Mutating a minibinder against a Micromonosporaceae RNA pyrophosphohydrolase

The starting design was a helical, 86-residue minibinder that laid its first helix across an RNA pyrophosphohydrolase from Micromonosporaceae. All structures and effects on binding described here were computed, and none was tested experimentally.

Target sequence: MNLPRQLRGLAYQVFYGLPLPMRRHIARAVSPKFLVGAVAVIRDAEAAEPGRILLLRQPPGRGWGLPAGLLKRGELPAVGAARELHEEAGVRIEPGDLRPGDPNAIVHPNGGVVDTVWFGWVPASSTPLAVDGGEVLEARWWPVDDLPKLTWPTARLLGVYGIGPKAGELPPSVPSSSAAPSRDLPQ

Starting design: MSFKEELLNALDDIFDISNFYLYVMDPAYLKEAGELAFKAYEKLKNSKNKEIQKAMIKLMISLMKSDAEEAKKNAEILYKLVEKED

Structure prediction before any mutation:
Amino acid sequence: MNLPRQLRGLAYQVFYGLPLPMRRHIARAVSPKFLVGAVAVIRDAEAAEPGRILLLRQPPGRGWGLPAGLLKRGELPAVGAARELHEEAGVRIEPGDLRPGDPNAIVHPNGGVVDTVWFGWVPASSTPLAVDGGEVLEARWWPVDDLPKLTWPTARLLGVYGIGPKAGELPPSVPSSSAAPSRDLPQ
Amino acid sequence: MSFKEELLNALDDIFDISNFYLYVMDPAYLKEAGELAFKAYEKLKNSKNKEIQKAMIKLMISLMKSDAEEAKKNAEILYKLVEKED
């Protein structure tokens, strides 16, 4: 018998005997915390395969990136993705029309950040792009087979979904297909 | 892609990773930046341009110290020096 196991069991019993406000305080103090982002991968619904995606040019650096930002308090991730898309590129899409990526989230190991990833389709010919010129310098549709220089994190994220110069490269936080969930999990 | 283009892309990546690290604070990303910096060093170690050699050394030191702000700065300096060399 591991001595810490018996002590952990007793500590657990004492913890659940505490008043709810005290339990909440302790749980919040010891739990890891994550910043949660929402990222939008928007495709041109009118483009023939392999299609086009919406990219932004933002300081600092030379690379193009995706519409993205941190969730607000209480904000659903798809709502956050739609909001950031509209704020940064002037594109309106209903959150319910966004499709979660597979995987829907990318966790940055040891960093305390989770990025949720959302896919959407809009007709480029009837979807005007608008940027503020300060936080976002440019927004443009780019052919998937002729992408511009991407920022490193954007290239990595798109690569998870088979897009761009890092297609087929898996970041450390993405499980391999050999770790696929199912009722067949080893015991 | 030319030797110079590959080098400039690697320096951009080091800049981007260092900048992203200031946001996510994940040590694995500075390790990746260090690997790219070592590859850049292998390409530049015989350069006769003394300013390039100094900038390369400062970049390596910044990454060894996990100083992402300095790594970002030195990657940009090195990029500019390499960009204008023929």

Along that helix, the binder's D12 and D13 formed salt bridges with target R62 and K149, respectively, while its F15 rested on the loop carrying target P60. Binder D16, I17 and F20 gathered around target W152, joined by Y29 and E32 from the second helix. The fourth helix reached target R62.

Candidate 1. F15Y added a hydroxyl to the ring lying against target P60 and G61. The complex was predicted to be less stable, so the starting sequence remained the working design. The tyrosine kept P60 but lost G61, perhaps fitting the loop less well in this pose.

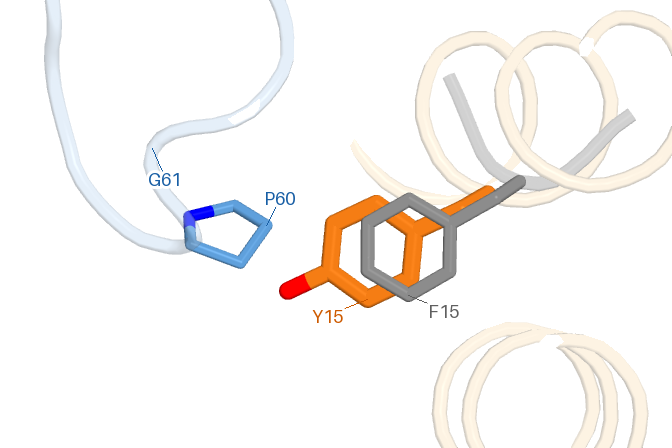
F15Y beside target P60 and G61, with the old side chain gray, the new one orange and target residues blue. Each close-up shows one of several predicted models, with close polar atoms joined by dashes; the text counts only contacts that most of the models share.

Candidate 2. D16H replaced an aspartate that touched target T151 and W152 and hydrogen-bonded to the W152 backbone. The modelled result was improved binding, and this became the working design. Histidine kept T151, reached target Q58 and hydrogen-bonded to the P59 backbone, so it may have helped by spanning two target loops. The pose shifted: binder E5, L8 and N9 engaged target R62, while binder D12 lost its salt bridge there.

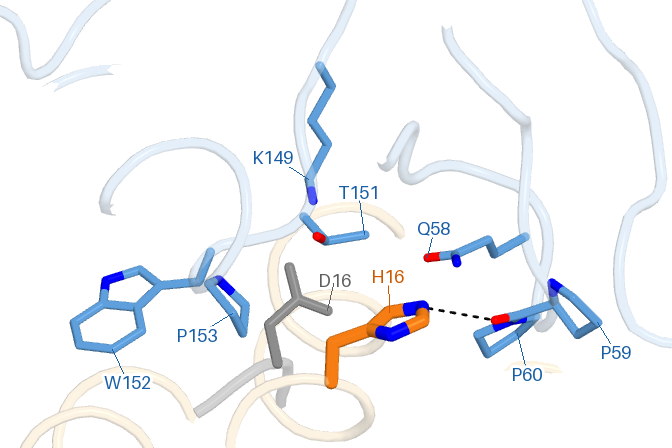
D16H among target Q58, P59, T151 and W152.

Candidate 3. E5K+E32S changed two glutamates, which touched target R62 and W152, respectively. Predicted binding fell sharply against the working design, and the binder could not be placed reliably. Lysine may have been repelled by the arginine, or serine may have been too short to cover the tryptophan.

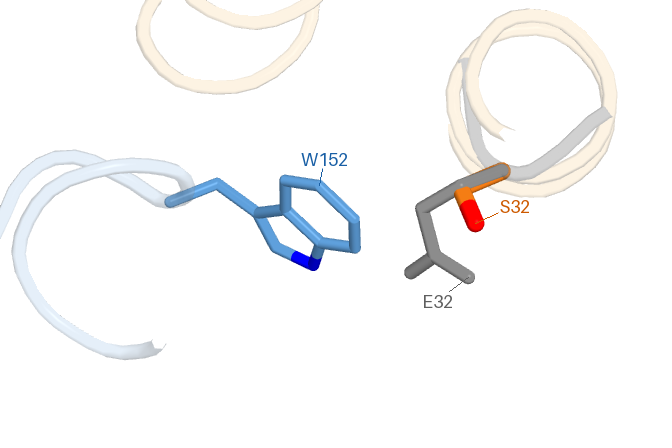
E32S near target W152, with the variant laid onto the earlier design's pose.

Candidate 4. F15Y+F20D altered two first-helix rings, one against target P60 and the other against H108 and P153. The computed complex was far more stable, and both mutations joined D16H in the working design. Y15 kept P60, and D20 kept only P153. Elsewhere, binder D13 gained a hydrogen bond to the target's W152 backbone, I17 reached its P153, and D26 formed a salt bridge with its R156. A smaller residue at 20 may have let the helix settle, although F20D was never tried alone.

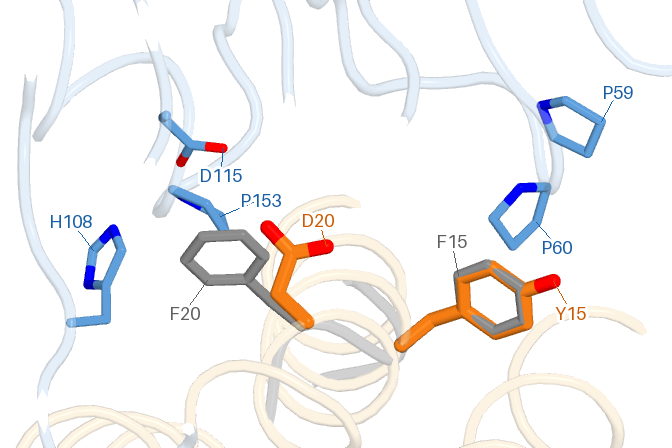
F15Y+F20D with target P60, H108 and P153.

Candidate 5. L8K+N9S replaced a leucine against target R62 and an asparagine that hydrogen-bonded to R62 and touched K149. A large loss of binding was predicted. K8 put a positive charge beside the arginine, and S9 scarcely reached either partner. Repulsion and the missing hydrogen bond probably outweighed gains such as a salt bridge from binder E5 to target R62.

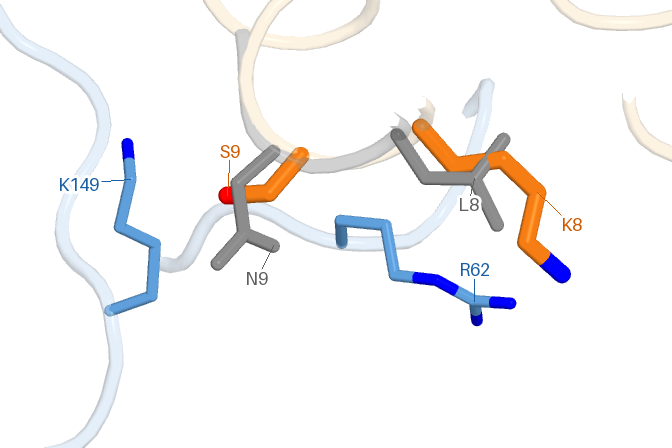
L8K+N9S beside target R62 and K149.

Candidate 6. Y15R+Y29H exchanged the tyrosine on target P60 and the second-helix tyrosine on target W152 and P153. Modelled binding dropped steeply, with no dependable placement to inspect. Both tyrosines had lain against rings, which a charged arginine and a smaller, polar histidine might cover poorly.

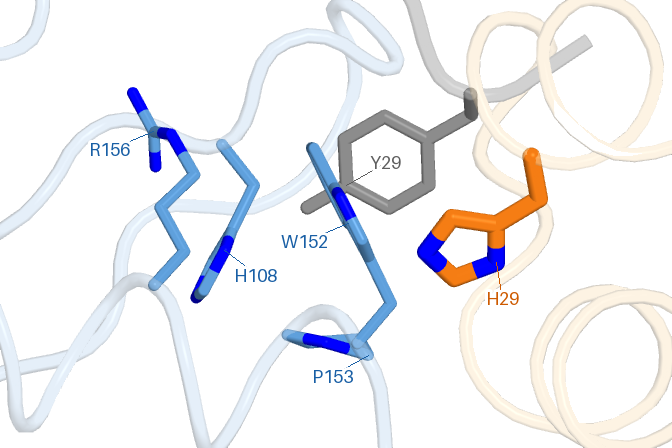
Y29H near target H108, W152, P153 and R156.

Candidate 7. D12H+Y15F restored phenylalanine against target P60 and replaced an aspartate that paired with target K149 and hydrogen-bonded to the R62 and G63 backbone. The complex was expected to be much less stable, and its arrangement was uncertain. Since earlier designs had accommodated F15, losing the carboxylate's network seemed the likelier cause.

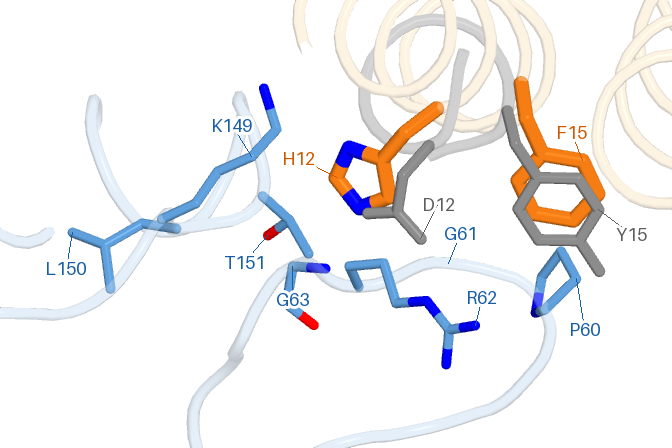
D12H+Y15F with target P60, R62, G63 and K149.

Candidate 8. D13E+A28G lengthened the acid linking target K149 to the W152 backbone and removed a methyl that only grazed target W152 and R156. The prediction was much weaker binding, without a trustworthy pose. Glutamate preserved the charge but may have overshot its partners, while glycine may have loosened the second helix.

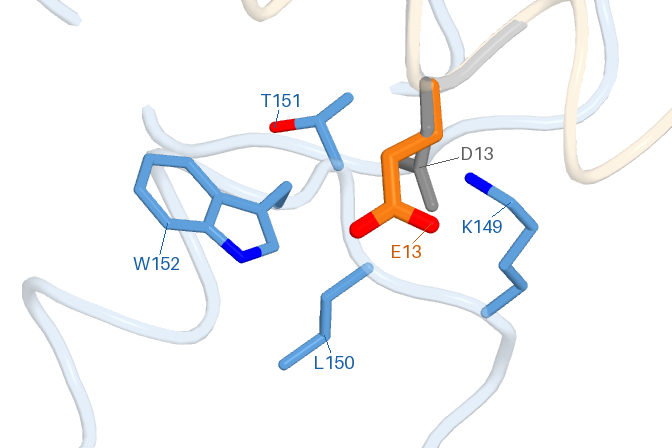
D13E near target K149 and W152, with the variant superimposed on the earlier design's pose.

Candidate 9. I17L+Y29I changed two residues that each touched both target W152 and P153. Computed binding moved far below that of the working design. Both replacements kept W152 but lost P153, and binder D13 lost its hydrogen bond to the target backbone. This patch apparently required a particular shape as well as hydrophobicity.

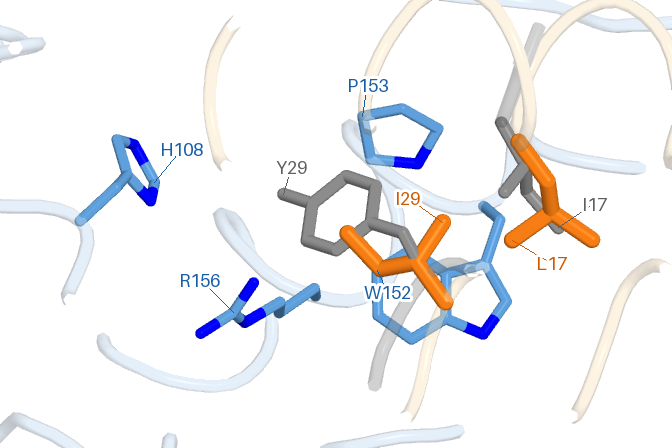
I17L+Y29I beside target W152 and P153.

Candidate 10. H16Y+A28E replaced the histidine spanning target Q58, P59 and T151, and the alanine at the fringe of target W152 and R156. The complex was predicted to be far less stable, and no convincing pose emerged. Tyrosine may have been too bulky between the loops, though its effect could not be separated from the glutamate's.

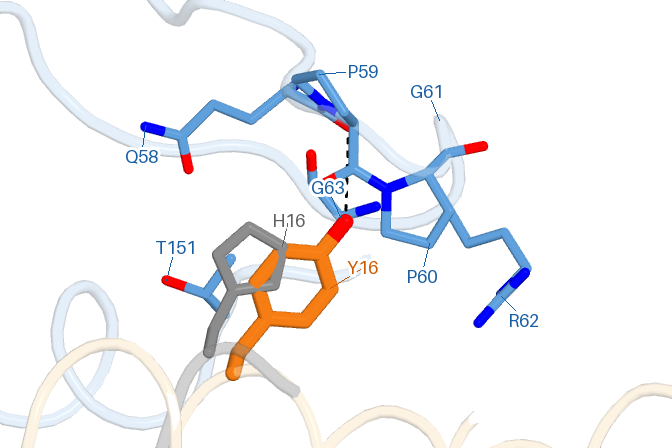
H16Y among target Q58, P59, P60 and T151.

Candidate 11. D20F+A28E put phenylalanine back where aspartate touched target P153, and again replaced the alanine skirting target W152 and R156. The modelled result was a loss of binding. F20 regained target H108, and E28 touched target P172 and formed a salt bridge with R156. However, binder D26 lost its own bridge to that arginine, and binder I17 and Y29 lost P153. The new contacts seemingly displaced more useful ones.

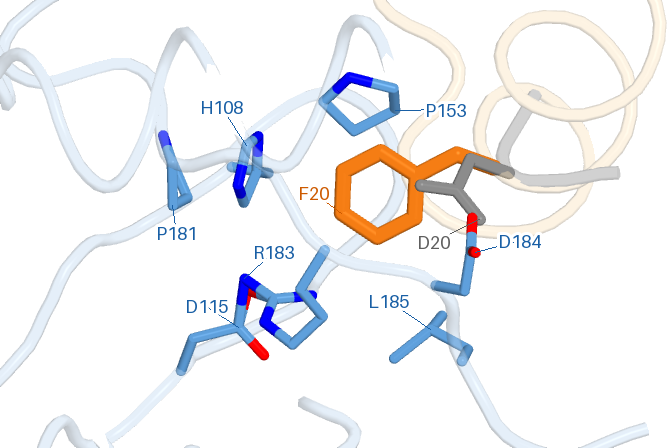
D20F with target H108, D115 and P153.

Candidate 12. D13L+I17L substituted leucine for the aspartate holding target K149 and the W152 backbone, and for the isoleucine on target W152 and P153. Predicted binding declined sharply, leaving the binder's position unresolved. Leucine could make neither of the aspartate's polar interactions, a plausible cause, although I17L may also have contributed.

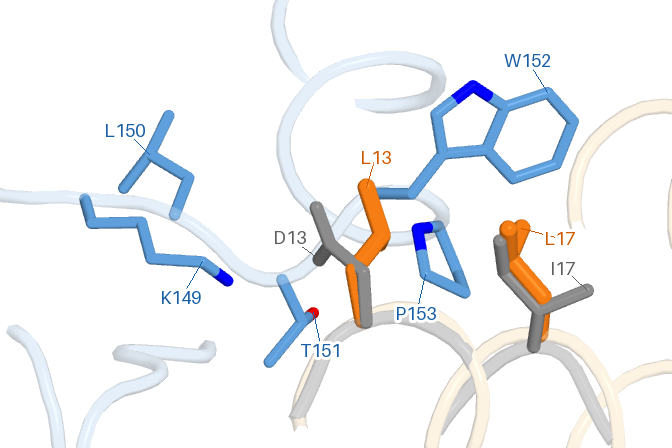
D13L+I17L near target K149, W152 and P153, with the variant laid onto the earlier design's pose.

Candidate 13. Y15K+H16E changed the neighbouring rings that touched target P60 and spanned target Q58, P59 and T151. The computed complex was much less stable and had no reliable geometry. Flexible, charged side chains probably suited these loops poorly, and glutamate could not donate a hydrogen bond to the P59 backbone.

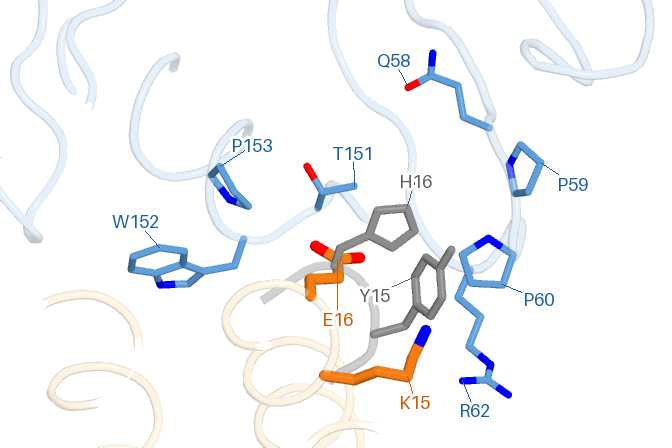
Y15K+H16E beside target Q58, P59, P60 and T151.

Candidate 14. Y15M exchanged the ring on target P60 for a flexible, nonpolar chain. This alone brought a large predicted loss of binding. Methionine still touched P60, but binder Y79 lost that proline and binder E5 lost target R62. An aromatic ring here may therefore have supported the surrounding contacts as well as its own.

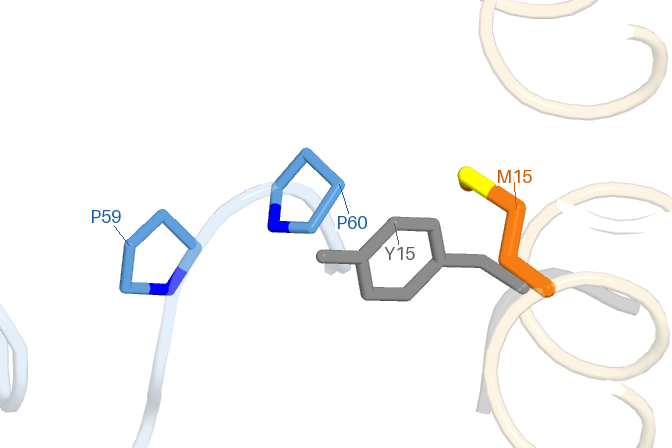
Y15M next to target P59 and P60.

Candidate 15. E5R+Y29S replaced the glutamate against target R62 and the tyrosine over target W152 and P153. Modelled binding fell far short of the working design's. R5 still touched R62, now with a like charge, and S29 kept only W152. Binder D13 also lost its hydrogen bond to the target backbone, and binder I17 lost P153. Repulsion and reduced coverage could both have mattered.

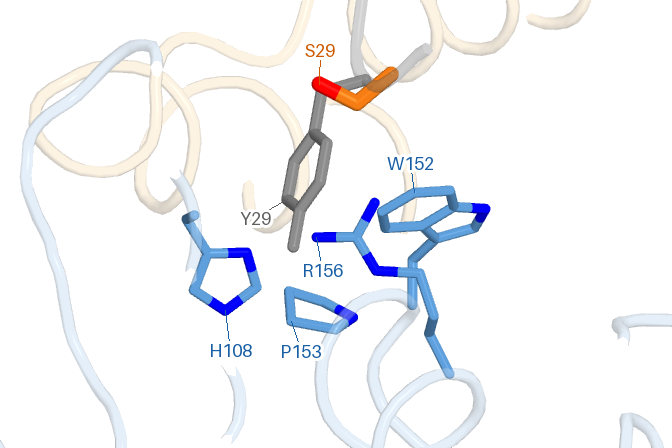
Y29S near target H108, W152, P153 and R156.

The best design was candidate 4, carrying F15Y+D16H+F20D. It was predicted to bind far better than the start, with a confidently modelled interface.

Final design: MSFKEELLNALDDIYHISNDYLYVMDPAYLKEAGELAFKAYEKLKNSKNKEIQKAMIKLMISLMKSDAEEAKKNAEILYKLVEKED

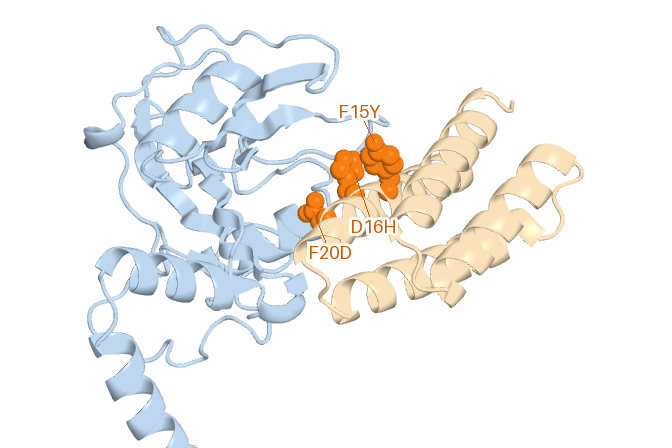
The whole final complex, with the target pale blue, the binder pale orange and the side chains changed by F15Y+D16H+F20D as orange spheres.

The predictions favored a first helix that met the target's basic R62 and K149 with acids and a hydrogen-bonding amide: binder E5, N9, D12 and D13, supported by nonpolar L8. They favored histidine at binder position 16, bridging two target loops, and an aromatic ring at 15 against target P60, although tyrosine was never shown to beat phenylalanine. Target W152 and P153 were best served by the binder's branched I17 and aromatic Y29, with a small aspartate at 20 and with D26 paired to target R156.

The predictions argued against positive charges near target R62, flexible chains at binder position 15, and replacement of binder D12, D13, H16, I17 or Y29. Most of these cautions came from paired mutations, so the firmest lessons were the modelled benefit of histidine at 16 and the value of a ring at 15.